# Tuning a nanobody against phosphoribosylglycinamide formyltransferase

Our target is phosphoribosylglycinamide formyltransferase from Gammaproteobacteria.

Target sequence: MAFEIVVLVSGFGSNLQALIDAAKAHPDQYRIKAVICNRPQAYALERARQANIPYFTICAAAGQTRESYDQQLNQQLETLQPDLIVMAGFMRILSAGFTEKWQHKLINIHPSLLPKYPGLNTHQRALDARDAIHGISIHYVNAEVDGGPVIAQAQLEIKSQDSAETLAQRIHELEHQLLPAVVLAIATKKIHYNLAHHQVTFLGDEIQAPLSLENLYRAKSTD

Starting nanobody, numbered sequentially along its chain: QVQLVESGGGLVQAGGSLRLSCAASGRTSSIYEMGWFRQAPGKEREFVAAIEWEGGFTYYADSVKGRFTISRDNAKNTVYLQMNSLKPEDTAVYYCAATVVEEDDDLRDLETYWGQGTQVTVSS

Predicted starting complex, target first:
Amino acid sequence: MAFEIVVLVSGFGSNLQALIDAAKAHPDQYRIKAVICNRPQAYALERARQANIPYFTICAAAGQTRESYDQQLNQQLETLQPDLIVMAGFMRILSAGFTEKWQHKLINIHPSLLPKYPGLNTHQRALDARDAIHGISIHYVNAEVDGGPVIAQAQLEIKSQDSAETLAQRIHELEHQLLPAVVLAIATKKIHYNLAHHQVTFLGDEIQAPLSLENLYRAKSTD
Amino acid sequence: QVQLVESGGGLVQAGGSLRLSCAASGRTSSIYEMGWFRQAPGKEREFVAAIEWEGGFTYYADSVKGRFTISRDNAKNTVYLQMNSLKPEDTAVYYCAATVVEEDDDLRDLETYWGQGTQVTVSS
């Protein structure tokens, strides 16, 4: 049986497209079972349609509580029974009850070198701080915003002429490499999450630092 | 809250051009995307074009690709829709839409605000 993922999105869906492209390149290793979006007009839904991937739109009603919304999301996910849930530009903060239920198979991609810059506007915050480097983190999700165990990171140098827009564009290119690499490593059992110990293992060993693209690519070749 | 004011609509001959503007005011620091939808009489409102705010990526409905260009001026919190090679089928009320990230202590979600609309009429 193929490893099945569900992707949660809110918008443009460039990371979803990277996962779609990687699924085509590795059809025996993972597939995208469905896309779930909380906005009916999001371009990510068009990407799913063009790739012939089932998609569902679950939008919050006016005044709906976070817990009530998350129960709808939970019901859809229980029907789908994914092996992994990937938050790829999903802008809604999920409830503690939801994250506790799914945390062993729920990952997020965040555009900073966590623990730096949890939350929004990370590119501008890095520029305002005059940081020399910026990057992305992929992590398991817990109840804290951007606070779960980090699996992998990729980084780049901030250039003196960068704006938040140009930095975001270059960060997206890194995201499109790192996210599929992590998903493939999880799908092929090279990465595991030991929930009881809050620890990520790679090739059977507890990681001491976030994995790099180099680590992930080298492991792929030792298959 | 975000308020949107469209301008630039009007009457134009087929093959002509118009440029729509939409200025956003209010709580604009959390804009996620801005764009344009349109609604012809008796039809559903349809997507036209949008610009994703963080990276500046643009996307378009198939019916307008190559003819319409969306752009923005971040200093003015304004988006523009340059409409070239206009056809009678483009006749509609054009609505600006802004999607913003709404965040409080324990909730983050997306909210879409709409302008009042501006009429575009393309005569043959």

Every structure and effect on binding here is a computed prediction, not a measurement.

## 1. Y32F, T99R, R108Y

We begin with Y32F in CDR1, plus T99R and R108Y in CDR3. This variant comes out far behind its parent, the starting design, in the prediction.

In the parent, Tyr32 rests on the target's Gly11, and Thr99 hydrogen-bonds to the target's Arg39. The nanobody's Arg108 lies along Met91, Ile93 and Leu120, with hydrogen bonds to the backbone of Met91 and Ile93. The variant cannot be placed reliably, so we can only speculate: Arg99 may repel Arg39, or a rigid tyrosine may fit poorly at 108. We keep the parent.

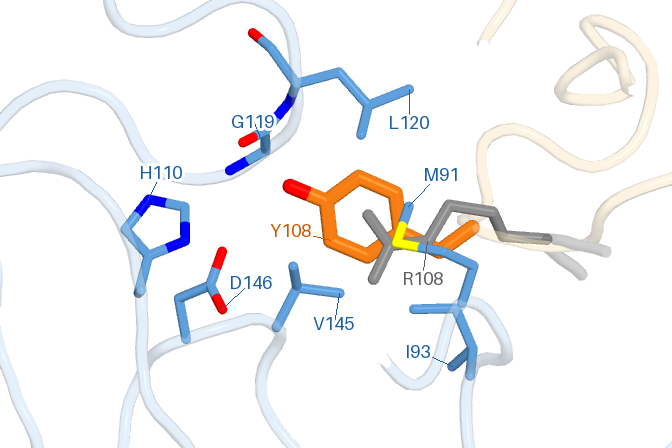
R108Y near the target's Met91, Ile93 and Leu120, with the old side chain gray, the new one orange and target residues blue. Here and below, any dashes link polar atoms that lie close in one sampled model; only those that persist from model to model count as bonds in the text.

## 2. Y59F, R108G, T112R

Now take Y59F in CDR2, with R108G and T112R in CDR3. Predicted affinity falls sharply.

The parent's Tyr59 sits against the target's Phe12 and Tyr43, while Thr112 only grazes Gln41. Again, the variant has no dependable modelled position. Glycine strips away the whole side chain at 108, making it a natural suspect, but the other mutations could contribute.

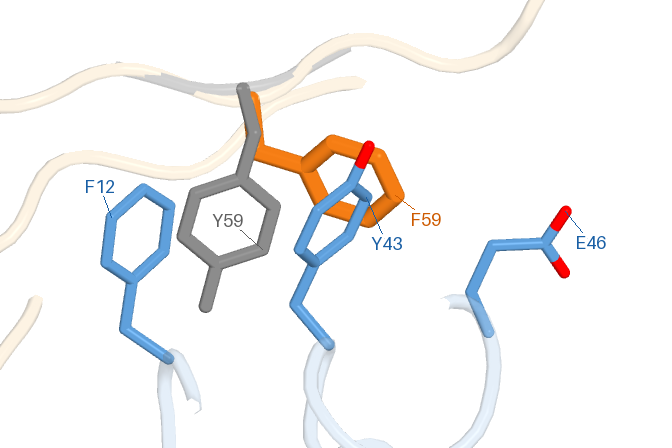
Y59F by the target's Phe12, Tyr43 and Glu46, with the variant superimposed on the parent's pose.

## 3. G55A

G55A adds a methyl group in CDR2, and computed binding goes up.

Gly55 offers a backbone hydrogen bond to the target's Gln169. Alanine keeps that bond and also nestles against Ala168 and Gln169, on a target helix. Next door, the nanobody's Glu54 gains a hydrogen bond to His172. The methyl probably fills a small gap, and it may steady the loop too, since alanine is less flexible than glycine. This variant becomes our parent.

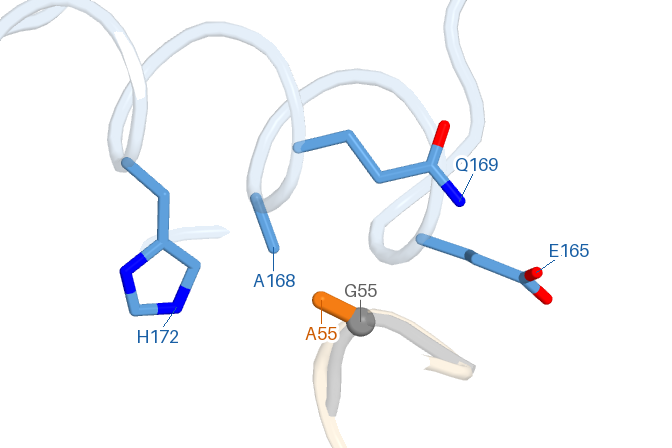
G55A beside the target's Glu165, Ala168, Gln169 and His172.

## 4. F57Y

Two residues along, we have F57Y. It is predicted to be tolerated, with no real gain.

Phe57 lies against the target's Phe12, Gln169 and His172, and tyrosine meets the same residues. Its hydroxyl picks up no hydrogen bond to the target, and the nanobody's Ala55 slips off Ala168. There seems to be room for the extra group but little use for it, so phenylalanine stays.

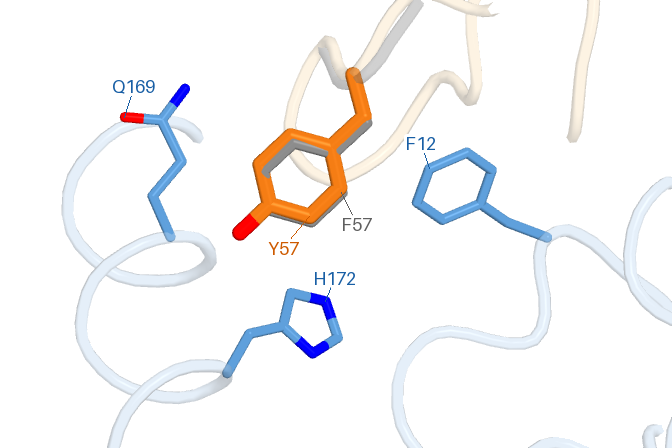
F57Y among the target's Phe12, Gln169 and His172.

## 5. E52D

E52D shortens an acidic CDR2 side chain by one carbon. The variant ranks about level with the parent.

Glu52 reaches the target's Phe12, whereas aspartate makes no lasting contact. The nanobody also loses the bond from Glu54 to His172 and the contact from Ala55 to Ala168. Notice that those two appeared with G55A, yet go at no clear cost here. Neither seems essential. The parent stands.

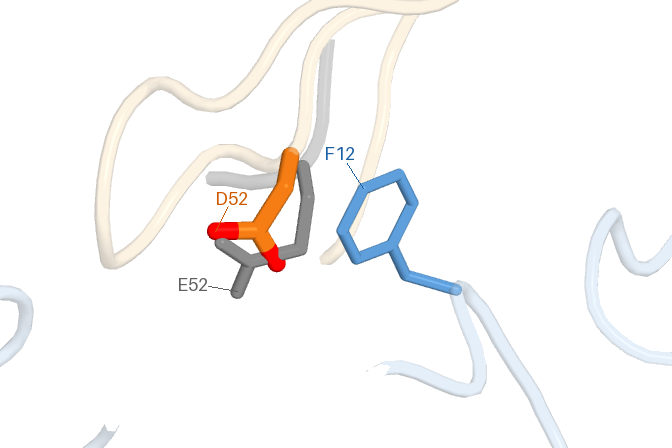
E52D next to the target's Phe12.

## 6. F57I

With F57I, a ring gives way to a branched aliphatic side chain. Predicted affinity holds steady.

Isoleucine keeps the contact with the target's Phe12 but lets go of Gln169 and His172. The nanobody's Glu52 also leaves Phe12, and Glu54 loses its bond to His172. Apparently position 57 needs no aromatic ring, and a smaller hydrophobic group will do. We do not adopt the change here.

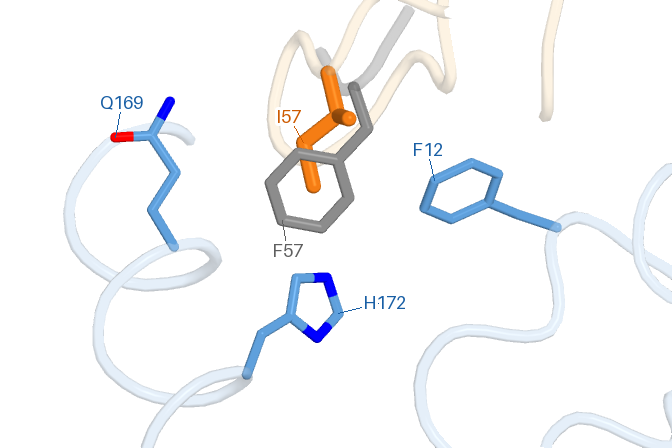
F57I with the target's Phe12, Gln169 and His172.

## 7. L107G

Over in CDR3, L107G removes a side chain entirely. Computed binding hardly moves.

Leu107 leans on the target's Arg66, which glycine merely brushes. Leucine against a flexible, charged side chain may simply be worth little. A contact can be plain to see and still be dispensable. We stay with the parent.

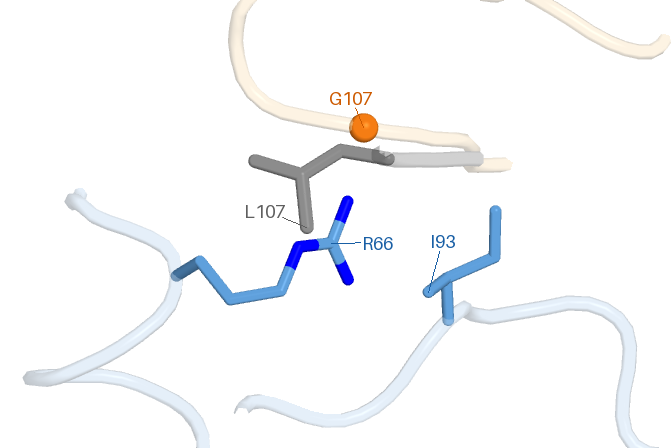
L107G near the target's Arg66 and Ile93.

## 8. R108K, D109E, L110V

Here are three conservative mutations side by side in CDR3: R108K, D109E and L110V. Together they are predicted to be damaging.

Lys108 lies against the target's Met91 and Ile93, but lacks arginine's hydrogen bonds and its reach to Leu120. Glu109 fails to keep aspartate's salt bridge with Arg92. Val110 retains Arg39, while giving up leucine's contacts with Ser10 and Met91. Farther off, the nanobody's Glu54 loses its bonds to His123 and His172, and new contacts from Tyr32 and Phe47 do not compensate.

Every charge is preserved, so shape and hydrogen-bond geometry probably matter, though we cannot divide the blame.

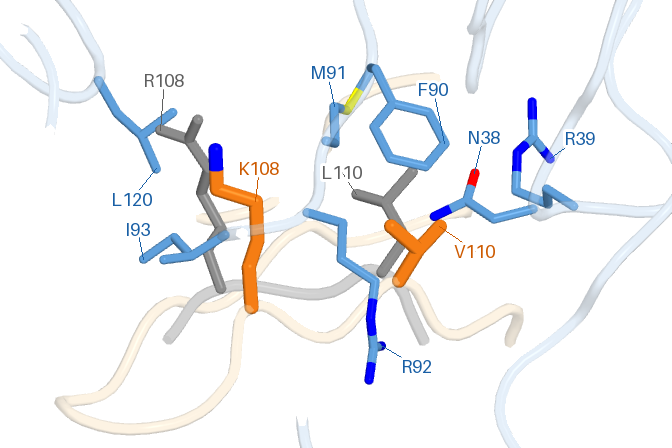
R108K and L110V around the target's Arg39, Met91, Arg92, Ile93 and Leu120.

## 9. T99W

T99W puts a bulky ring early in CDR3. The variant comes out even in the prediction.

Tryptophan stays against the target's Arg39 but forfeits threonine's hydrogen bond. Around it, things shift. The nanobody's Tyr32 gains Ser10 and a bond to the Gly89 backbone, and Glu33 bonds to the Phe12 backbone. Meanwhile, Arg108 loses its bond to Met91, and Leu110 leaves that residue. Gains and losses may cancel, and we keep threonine.

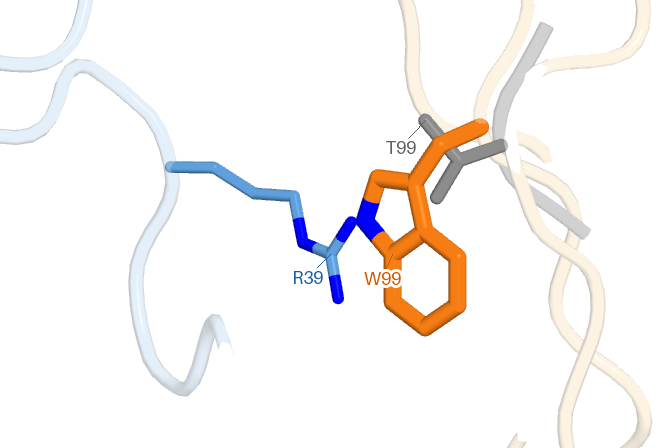
T99W alongside the target's Arg39.

## 10. Y32L, E103G, R108K

Next, Y32L in CDR1 joins E103G and R108K in CDR3. The combination ranks worse.

The parent's Tyr32 covers the target's Gly11 and Met91, while leucine only skims Met91. Glu103 has just a faint contact with Leu120, and glycine has none that persists. Lys108 hovers at the edge of Met91 and Arg92, without arginine's hydrogen bonds or its hold on Ile93 and Leu120. The likeliest reading is a looser fit around Met91, from either position 32 or 108, or both.

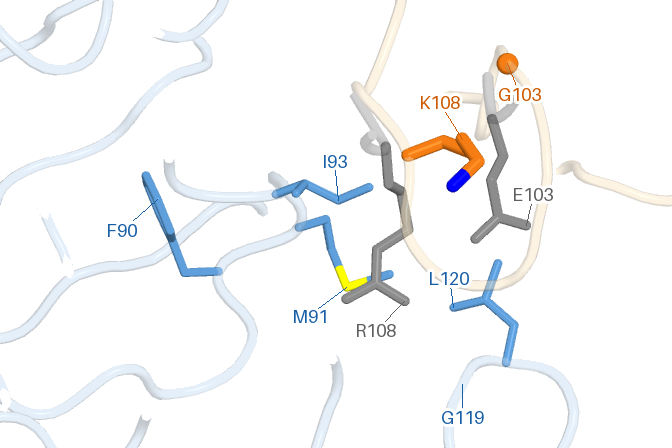
R108K and E103G near the target's Met91, Ile93 and Leu120.

## 11. F57Q

F57Q makes this CDR2 position polar, and predicted affinity falls.

Phenylalanine's close fit with the target's Phe12, Gln169 and His172 becomes a glancing contact with Phe12 and Ser14. Other nanobody residues move onto Phe12 and Tyr43, but Tyr32 leaves Met91, Glu33 loses its salt bridge with Arg39, and Glu54 loses its bond to His172.

Recall that tyrosine and isoleucine are both tolerated. Taken together, these variants suggest that position 57 prefers hydrophobic bulk.

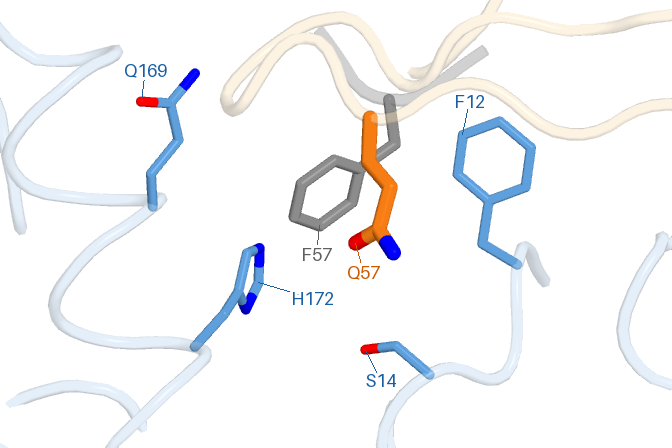
F57Q by the target's Phe12, Ser14, Gln169 and His172.

## 12. D106N, L107F, D109K

D106N, L107F and D109K make CDR3 considerably more positive. The set is predicted to be tolerated, without improving on the parent.

Asp106 only grazes the target's Ile93, whereas Asn106 makes a backbone hydrogen bond to Arg66. Phe107 rests on Arg66 as leucine does. Lys109 gives up the salt bridge with Arg92, and the nanobody's Arg108 loses its bond to Met91.

You might expect that charge reversal to hurt. Either the bridge is worth little, or the other mutations offset its loss. The parent remains.

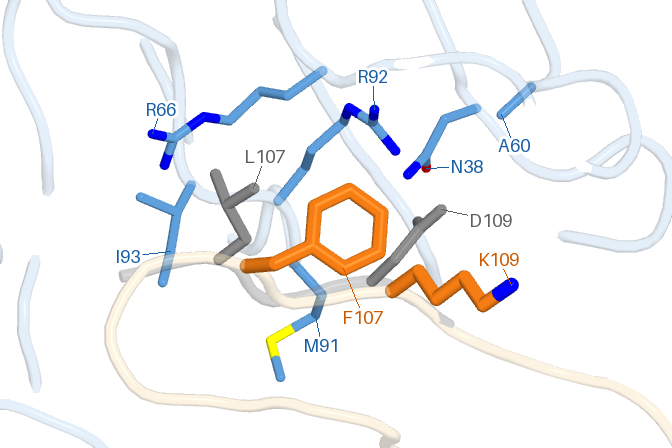
D109K and L107F near the target's Asn38, Arg66, Met91 and Arg92.

## 13. Y32L, E103L, L110M

This variant combines Y32L with E103L and L110M. Computed binding goes down.

Leu32 keeps the target's Met91 but loses Gly11. Leu103 finds no stable partner, where glutamate just reaches Leu120. Met110 preserves leucine's contacts with Ser10, Arg39 and Met91. A flat tyrosine ring may suit the exposed backbone at Gly11 better than leucine does, but these modest contact changes do not settle the cause.

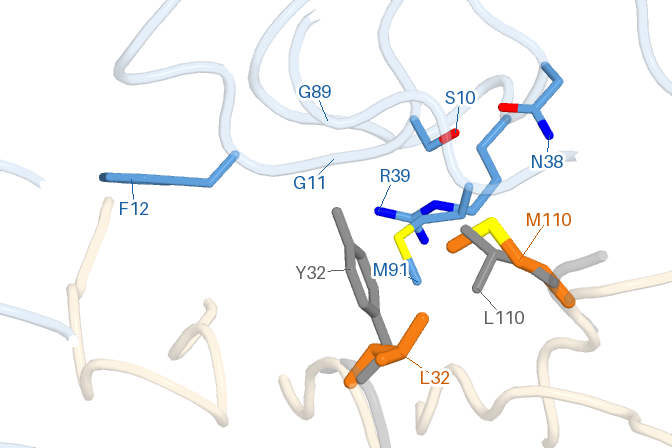
L110M and Y32L around the target's Ser10, Gly11, Arg39 and Met91.

## 14. Y59A

Y59A trims a CDR2 ring down to a methyl group. It comes out behind in the prediction.

Alanine still contacts the target's Phe12 and Tyr43, but offers those rings far less surface. The nanobody's Glu54 also loses its bonds to His123 and His172. Because this mutation stands alone, we can say that Tyr59 matters in the prediction, probably by covering that aromatic patch and helping to seat CDR2.

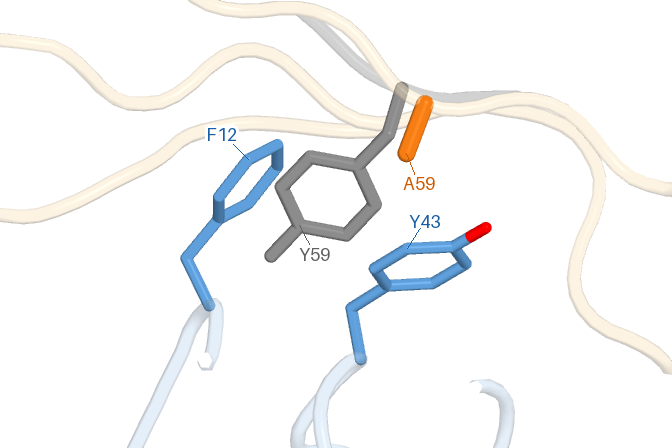
Y59A facing the target's Phe12 and Tyr43.

## 15. D104N

D104N removes a negative charge from CDR3, and the ranking is essentially unchanged.

Neither aspartate nor asparagine makes a persistent contact with the target. With no partner to lose, the charge seems to matter little, and we keep the parent.

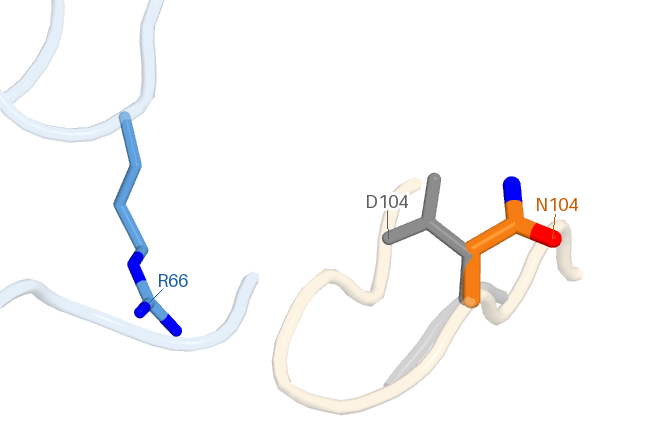
D104N with the target's Arg66.

## 16. E33D, E103L, L110E

Now E33D in CDR1 comes with E103L and L110E in CDR3. The prediction puts this variant behind the parent.

Asp33 keeps the salt bridge with the target's Arg39 and adds contact with Phe12. Leu103 settles against Leu120. Glu110 stays by Arg39 and hydrogen-bonds to Asn38, but abandons Ser10 and Met91. Elsewhere in the nanobody, Phe47 gains Tyr43 and Ala50 gains Phe12, while Tyr32 leaves Gly11 and Glu54 loses its histidine bonds.

So new contacts guarantee nothing. Putting a charge where leucine meets methionine may be costly, though that mutation is not isolated.

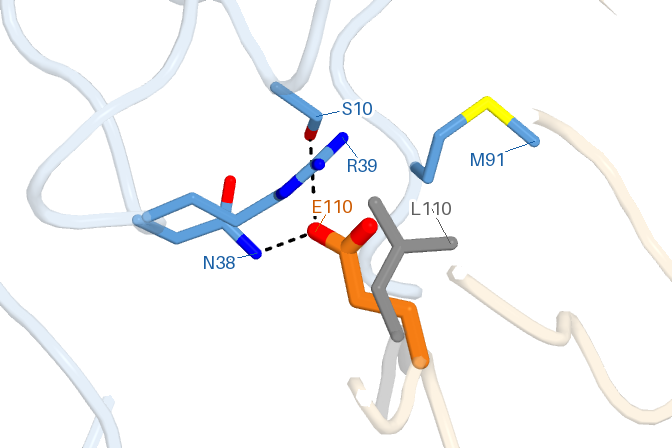
L110E among the target's Ser10, Asn38, Arg39 and Met91.

## 17. E33S, F57I, V101I

Consider E33S in CDR1, F57I in CDR2 and V101I in CDR3. Predicted affinity rises.

Ser33 trades the salt bridge with the target's Arg39 for contact with Phe12. Ile57 only skirts Gln169 and His172. Ile101, one carbon larger than valine, turns a faint contact with Met91 and Leu120 into a close one. The nanobody's Tyr32 and Ala50 also close onto Phe12, and Phe47 onto Tyr43, although Tyr32 leaves Met91 and Glu54 loses its histidine bonds.

Better cover of both hydrophobic patches may outweigh the lost polar contacts. F57I alone is neutral, which points toward the other mutations or the combination. We carry all three forward.

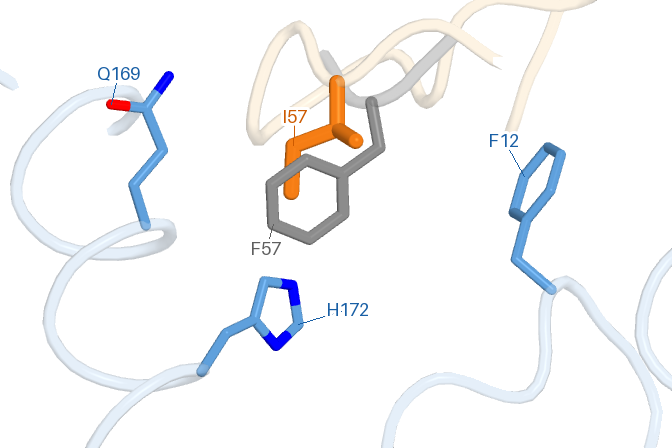
F57I near the target's Phe12, Gln169 and His172.

## What this target wants

That last variant is our best overall. It carries E33S, G55A, F57I and V101I, ranks far better than the start, and has a confidently predicted interface.

Final sequence: QVQLVESGGGLVQAGGSLRLSCAASGRTSSIYSMGWFRQAPGKEREFVAAIEWEAGITYYADSVKGRFTISRDNAKNTVYLQMNSLKPEDTAVYYCAATVIEEDDDLRDLETYWGQGTQVTVSS

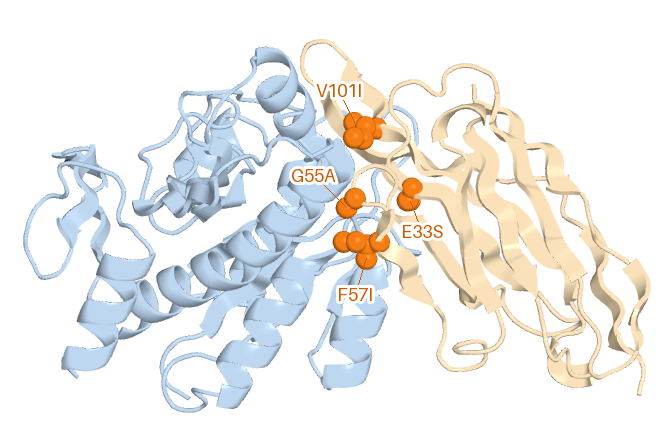
The final complex, with the target pale blue, the nanobody pale orange and side chains that differ from the start as orange spheres.

The predictions favor covering two hydrophobic patches. At the target's Phe12 and Tyr43, keep the nanobody's Tyr59, supported by Tyr32, Phe47 and Ala50, with a small serine fitting at 33. Nearby, they favor a hydrophobic residue at 57 and alanine over glycine at 55, against the helix bearing Gln169.

At the target's Met91, Ile93 and Leu120, they favor the nanobody's Ile101, Leu110 and Arg108, whose long side chain can both cover surface and hydrogen-bond. Every variant replacing Tyr32, Glu103, Arg108 or Leu110 ranks worse, but always with other mutations present, so retaining each is a precaution.

The polar contacts look more negotiable. Variants losing the salt bridges from 33 or 109, or the hydrogen bonds from 54, can still rank well, and positions 104 and 107 tolerate change. What the predictions warn against is shrinking Tyr59 to alanine, putting glutamine at 57, and loosening the fit around Met91, even with substitutions that look conservative.